Student: The target is the bacterial UPF0235 protein HZ993_11205: MTPSRPRNATGDTFFAWDGDTLVVNILGKPAASKDAIGKPMGTQLKVSVTAAPKDGKATDHMVRFLAPLFGVAVADIEVVFGQESIHKQLRIKAPKKLPAVFSV

The starting design is a minibinder: DELMRRYYEIAKNNPELMKLFEDMLKYYLKYKKAKDKYYRRKAASGGIGVEDDEDAYMYYLQQWKQRELVFLLEVRRVRKARNQ

The two are predicted to dock like this:
């Protein structure tokens, strides 16, 4: 079943659909105890990774963590900006699965 | 700024688009100010002690780009509805 695509009703949400591409605003939490998708915080989705915040490695780890959760390859996730910042934007091409946080 | 002027021209006769434009413009101006401050201080210090400035710049970049996307998607939706 193709996942439902909730309409982005305002600019105060952490994601939007650009065609079949899911655009997500991330607040990164590196050096965490586990990899996890956290709570939405207004216009940002918290995402924790165990990798240290060094030379963009935490972002690379985050992309590898997220890819299977969206049912995509790593190559299908683009870091638009924020490779070395906790404030980042991802474009996820044609996700086959959506984590529960996107169901609202 | 030429980009924001073009967006204004698109939005000016549609109250819902104007609401999105105004929200976007607010964060665009904050982004521009934070970016100018970051790069000015980075040049002056050789990149030392500017971590907070970079964080603010990147935060406002994210905030602006999210609202720009929402605005542009709504413009597309309104144009499709008019052409139905």

How does it sit?

Tutor: Structures and outcomes here are computed, with each mutation's effect inferred from a model's assessment of the interface. The binder lays its third helix across the target's strands and neighboring loops. Binder M58 and Y59 lie against target H87, while binder Q62 hydrogen-bonds to target Q44 and the backbone of target I26 and K88. Farther along, binder R67 and R76 form salt bridges with target D12 and D18, respectively.

Student: What does the first trial, Q62->R, do?

Tutor: It is predicted to destabilize the complex severely. Besides making those hydrogen bonds, the glutamine rests against target N25, Q44 and F81. Arginine yields no reliable binding arrangement, so a poor fit for its longer, charged side chain is only an inference. The starting design remains the running best.

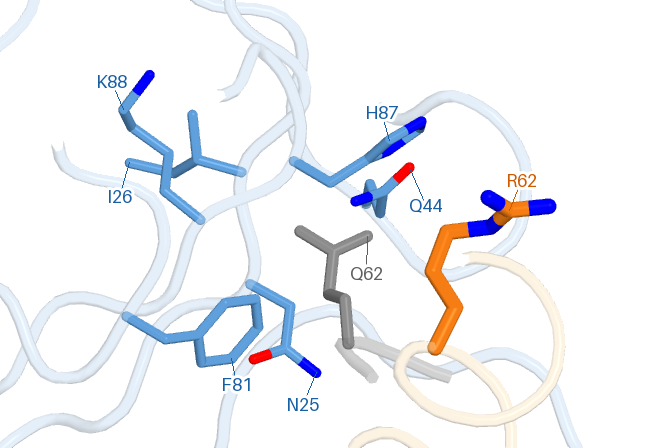
Q62->R near target N25, I26, Q44, F81 and K88, with the old side chain gray, the new one orange and target residues blue. Here and below, any dashes link polar atoms that lie close in one sampled model; the text counts only contacts that most of the models share.

Student: What about D23->N, in the second helix?

Tutor: This is predicted to stabilize the complex and becomes the running best. The aspartate has no lasting contact, whereas asparagine just reaches target D12. Removing a negative charge near that acidic residue probably helps, even though binder Q66 loses its hydrogen bond to target N25.

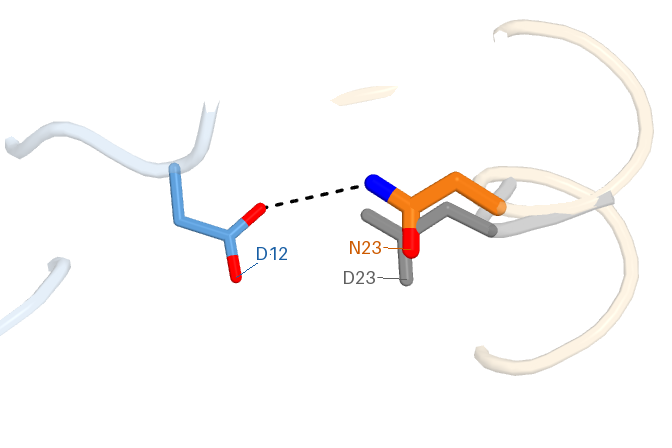
D23->N beside target D12.

Student: And E54->Y/Q66->F, both in the third helix?

Tutor: The pair is predicted to stabilize the complex, so both mutations join the running best. Binder Q66 hydrogen-bonds to the backbone of target T13 and touches target N25. Phenylalanine trades that bond for broad contact with target G11, T13 through A16, and N25. Binder Y54 grazes target E84 and S85, where glutamate makes no sustained contact. The ring at 66 looks the likelier contributor, but this trial cannot separate them.

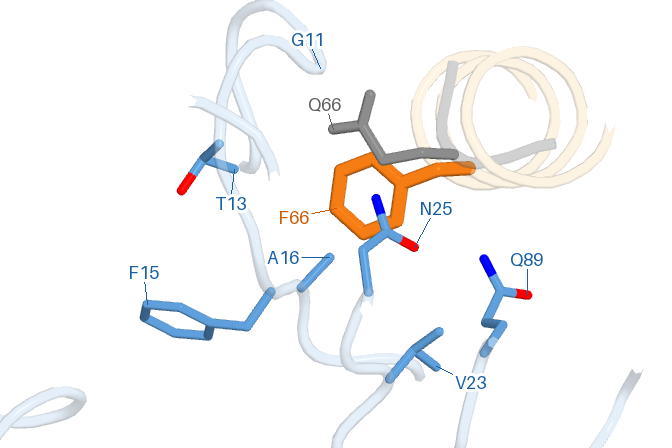
Q66->F among target G11, T13, F15, A16 and N25.

Student: What happens with L61->F/R82->A, on the same helix?

Tutor: Together they are predicted to stabilize the complex, and both are carried forward. Binder position 61 meets target F81 before and after, now ring against ring, which may fit better. Neither residue at binder position 82 engages the target consistently. Binder M58 regains a contact with target H87, while binder D55 and L69 lose contacts, so the source of the gain is uncertain.

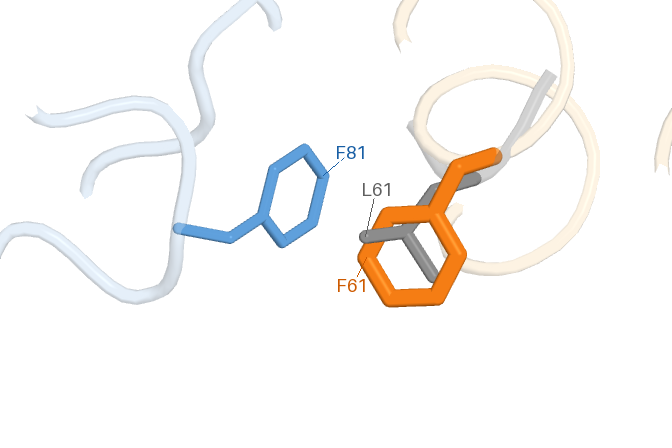
L61->F beside target F81.

Student: How does F66->T/V70->Y fare?

Tutor: Strong destabilization is predicted, and neither mutation is kept. Threonine hydrogen-bonds to target N25 but gives up the ring's broad coverage. One turn along, binder V70 rests against target N8 and G11; tyrosine instead bonds to the backbone of target T13. Binder N23 also loses the hydrogen bond it now makes to target D12. The new bonds apparently cannot replace what is lost.

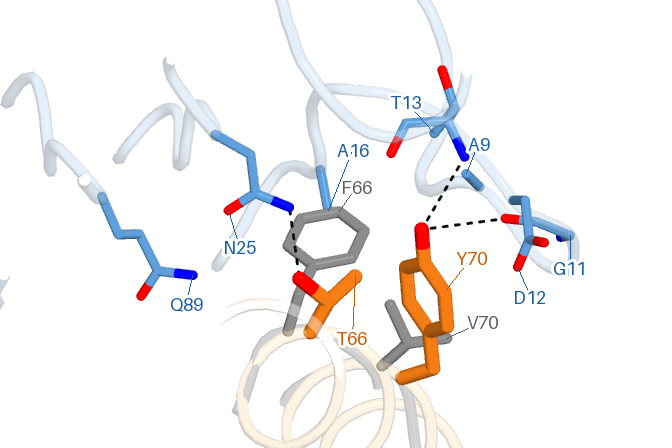
F66->T/V70->Y near target G11, D12, T13, A16 and N25.

Student: What about Q62->M/L73->S?

Tutor: This pair is predicted to destabilize the complex greatly and is discarded. Methionine keeps glutamine's neighbors but none of its hydrogen bonds, suggesting that filling the space is not enough. Later in the helix, binder L73 leans on target D18, while the smaller serine bonds to target N8 instead. Either change could contribute.

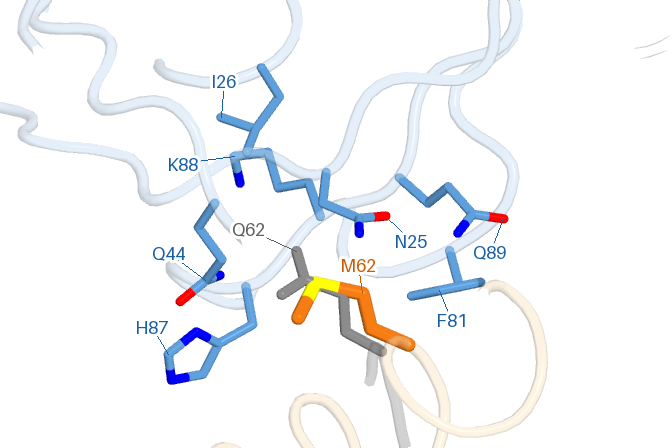
Q62->M among target N25, I26, Q44, F81 and K88.

Student: And R67->Y alone?

Tutor: It is predicted to destabilize the complex, so arginine stays. Binder R67 lies against target G11, bonds to its backbone and pairs with target D12. Tyrosine offers only a neutral hydrogen bond to D12, and binder F66 and V70 lose touch with target G11. The positive side chain seems to anchor this acidic loop.

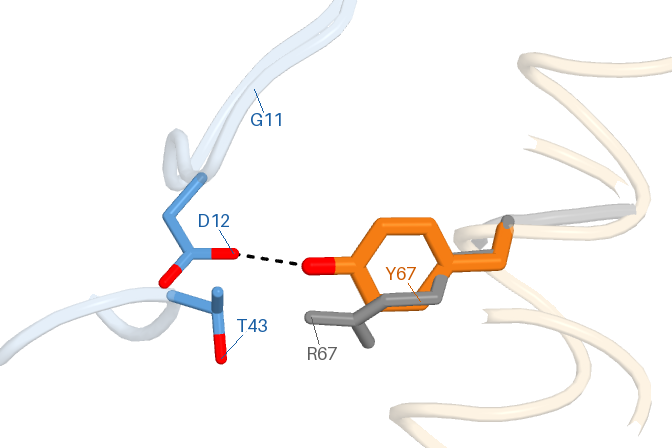
R67->Y near target G11, D12 and T43.

Student: What does F61->K/V70->L do?

Tutor: Predicted stability falls relative to the running best, which stands. Lysine still reaches target F81 but has no ring to offer it. Leucine leaves valine's place against target N8 and G11 and only brushes target A9 and A16. Lost aromatic contact or an awkward fit by the loop could explain the decline.

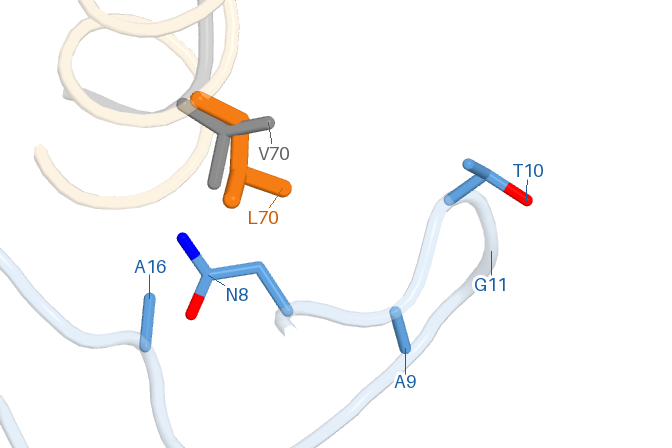
V70->L near target N8, A9, T10, G11 and A16.

Student: How about Y54->W/Q62->E?

Tutor: The complex is predicted to be heavily destabilized, and both are dropped. Tryptophan, like tyrosine, only skims target E84 and S85. Glutamate keeps the bonds to target I26 and Q44 but loses the one to the backbone of target K88. It has glutamine's shape, yet carries a charge and cannot donate a hydrogen bond, which plausibly matters more than the swap at 54.

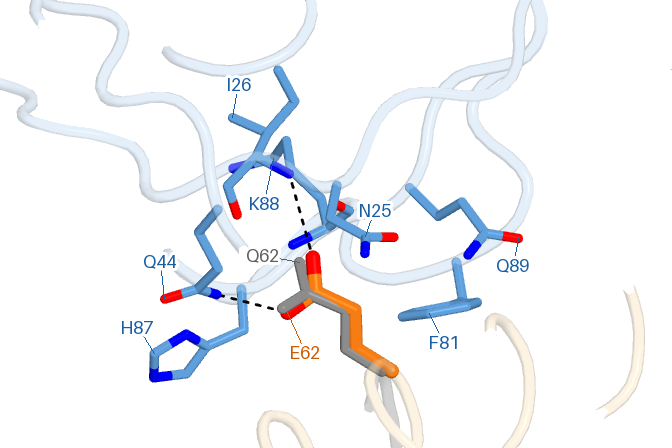
Q62->E among target N25, I26, Q44, F81 and K88.

Student: What comes of Y59->M?

Tutor: This mutation is predicted to destabilize the complex and is not retained. Binder Y59, early in the third helix, spans target Q44 and H87, while methionine contacts only H87. A broad, flat ring appears better suited to covering both.

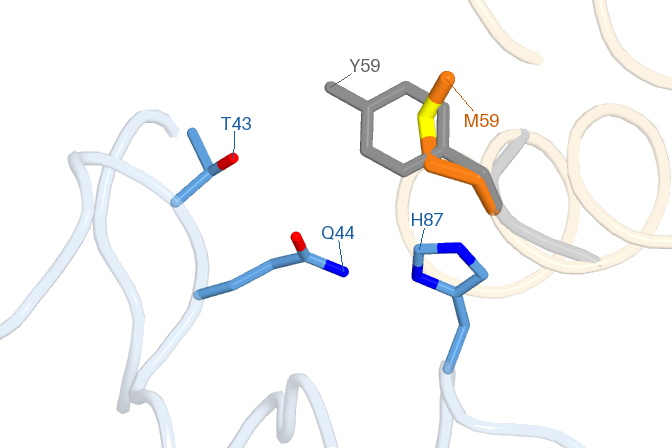
Y59->M near target T43, Q44 and H87.

Student: And R67->M/V70->L?

Tutor: Destabilization is the prediction, leaving the running best unchanged. Uncharged methionine gives up arginine's hold on target G11 and D12, and leucine merely grazes target A16 in place of valine's loop contacts. That fits the earlier results at both positions, though leucine's own effect is never isolated.

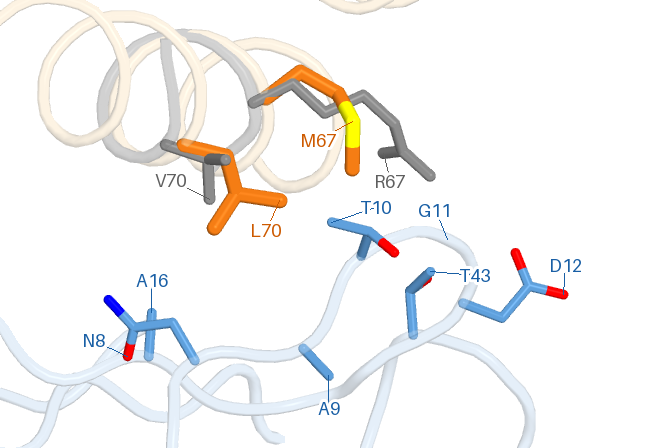
R67->M/V70->L near target N8, G11, D12 and A16.

Student: What about Y54->F/F61->H?

Tutor: They are predicted to destabilize the complex and are set aside. Binder position 54 loses its hydroxyl but still sits lightly by target E84 and S85, and histidine still meets target F81. The contacts do not explain the result, though histidine is a smaller, more polar partner for that ring.

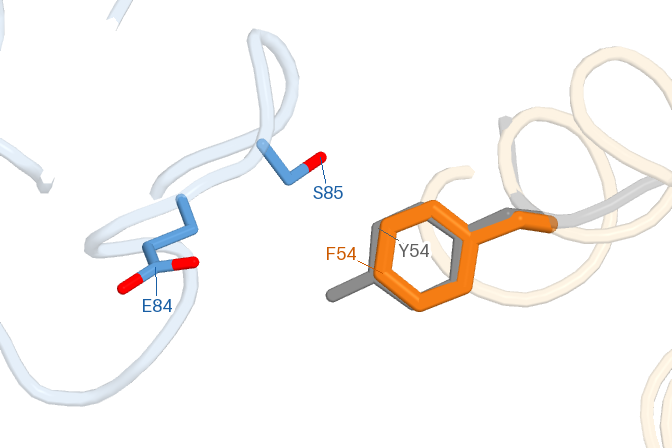
Y54->F beside target E84 and S85.

Student: How does Q62->E/R76->F turn out?

Tutor: A large loss of stability is predicted, so neither is adopted. Glutamate again lacks the backbone bond to target K88. Toward the helix's end, phenylalanine removes binder R76's salt bridge with target D18 and finds no lasting contact of its own. Both losses could matter.

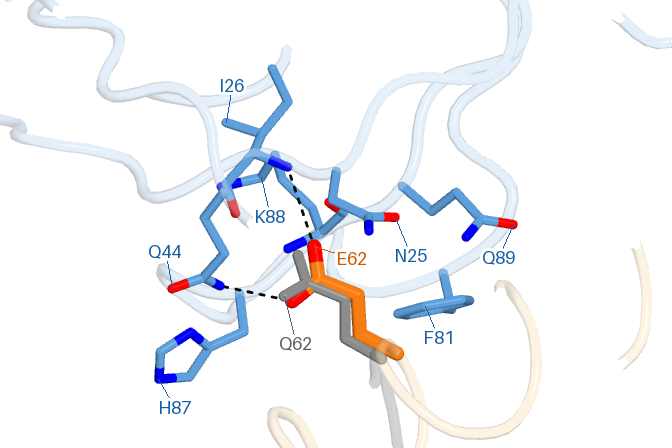
Q62->E near target N25, I26, Q44 and K88.

Student: And L69->V/L73->F?

Tutor: These are predicted to destabilize the complex sharply, and both leucines stay. Binder L69 rests on target V23, whereas the shorter valine has only glancing contact with target D18, V23 and Q89. At binder position 73, phenylalanine meets target D18 as leucine does, while binder V70 loses target G11. The altered sizes may seat the helix less snugly on the strands.

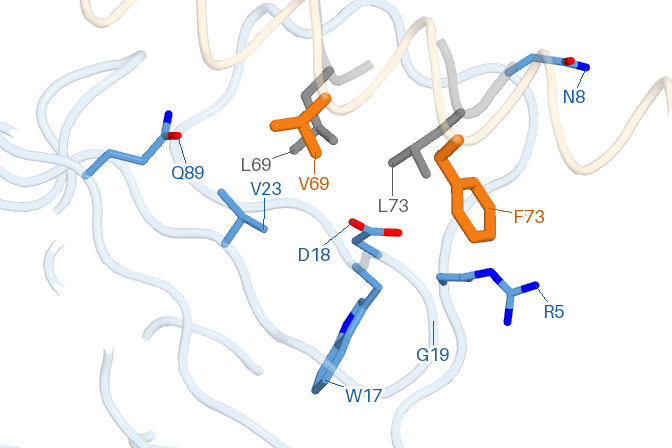
L69->V/L73->F near target D18, V23 and Q89.

Student: What does L20->F/Q62->Y do?

Tutor: The prediction is a much less stable complex, so the running best holds. In the second helix, phenylalanine adds target N8 to leucine's contact with target T10. Tyrosine at 62 keeps only target F81, losing glutamine's hydrogen bonds, and binder M58 and F61 lose their contacts. Its bulk probably shifts the helix, and new polar contacts with target D12 and T43 do not compensate.

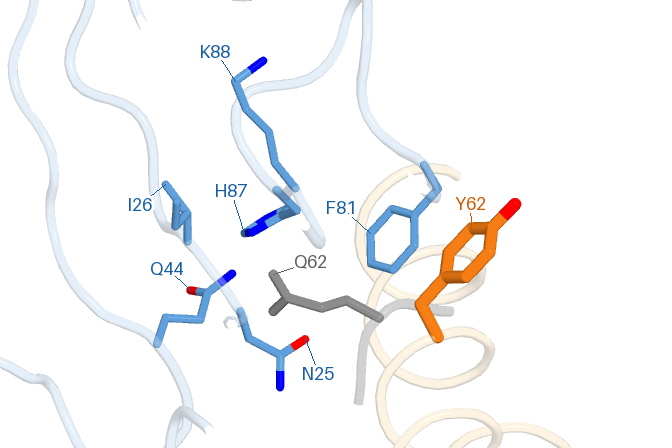
Q62->Y near target N25, I26, Q44, F81 and K88.

Student: And Q62->Y/V70->S?

Tutor: This combination is predicted to destabilize the complex drastically and is not kept. The binder has no dependable placement, so new contacts cannot be described. Tyrosine removes glutamine's amide, and serine removes valine's nonpolar surface beside target N8 and G11; either may be responsible.

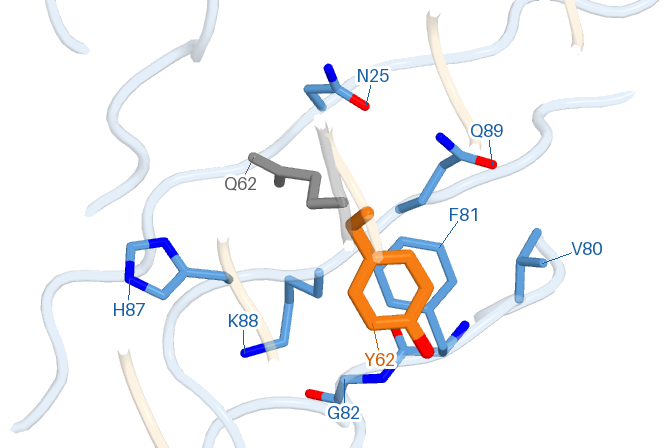
Q62->Y, with the variant laid onto the earlier design's pose, near target N25, F81, H87 and K88.

Student: Which design is best overall?

Tutor: The one carrying D23->N/E54->Y/L61->F/Q66->F/R82->A, with a confidently modelled interface and far greater predicted stability than the start: DELMRRYYEIAKNNPELMKLFENMLKYYLKYKKAKDKYYRRKAASGGIGVEDDYDAYMYYFQQWKFRELVFLLEVRRVRKAANQ

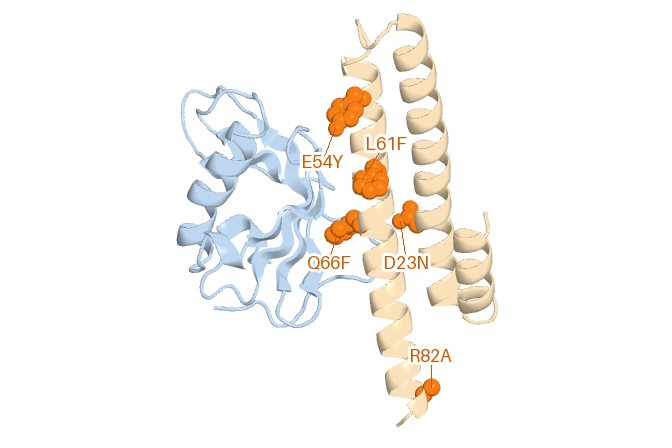
The final complex, with the target pale blue, the binder pale orange and side chains that differ from the start as orange spheres.

Student: So what does this target want from a binder?

Tutor: The predictions most clearly favor glutamine at binder position 62, where a neutral amide bonds to target Q44 and the backbone of target I26 and K88. Every variant replacing it fares much worse, although only arginine appears alone.

Around it, they favor aromatic binder residues: Y59 across target Q44 and H87, F61 against target F81, and F66 over the target's G11 to A16 stretch and N25. Near target D12, they favor positive arginine at binder position 67 and asparagine over aspartate at 23.

Paired mutations give less certain support to F61 and F66, and to keeping binder V70 by the loop, L69 and L73 on the strands, and R76 opposite target D18. Binder Y54 and A82 have no established individual role. The predictions argue against charge or bulk at 62, neutralizing 67, and trading close nonpolar contact for an isolated hydrogen bond.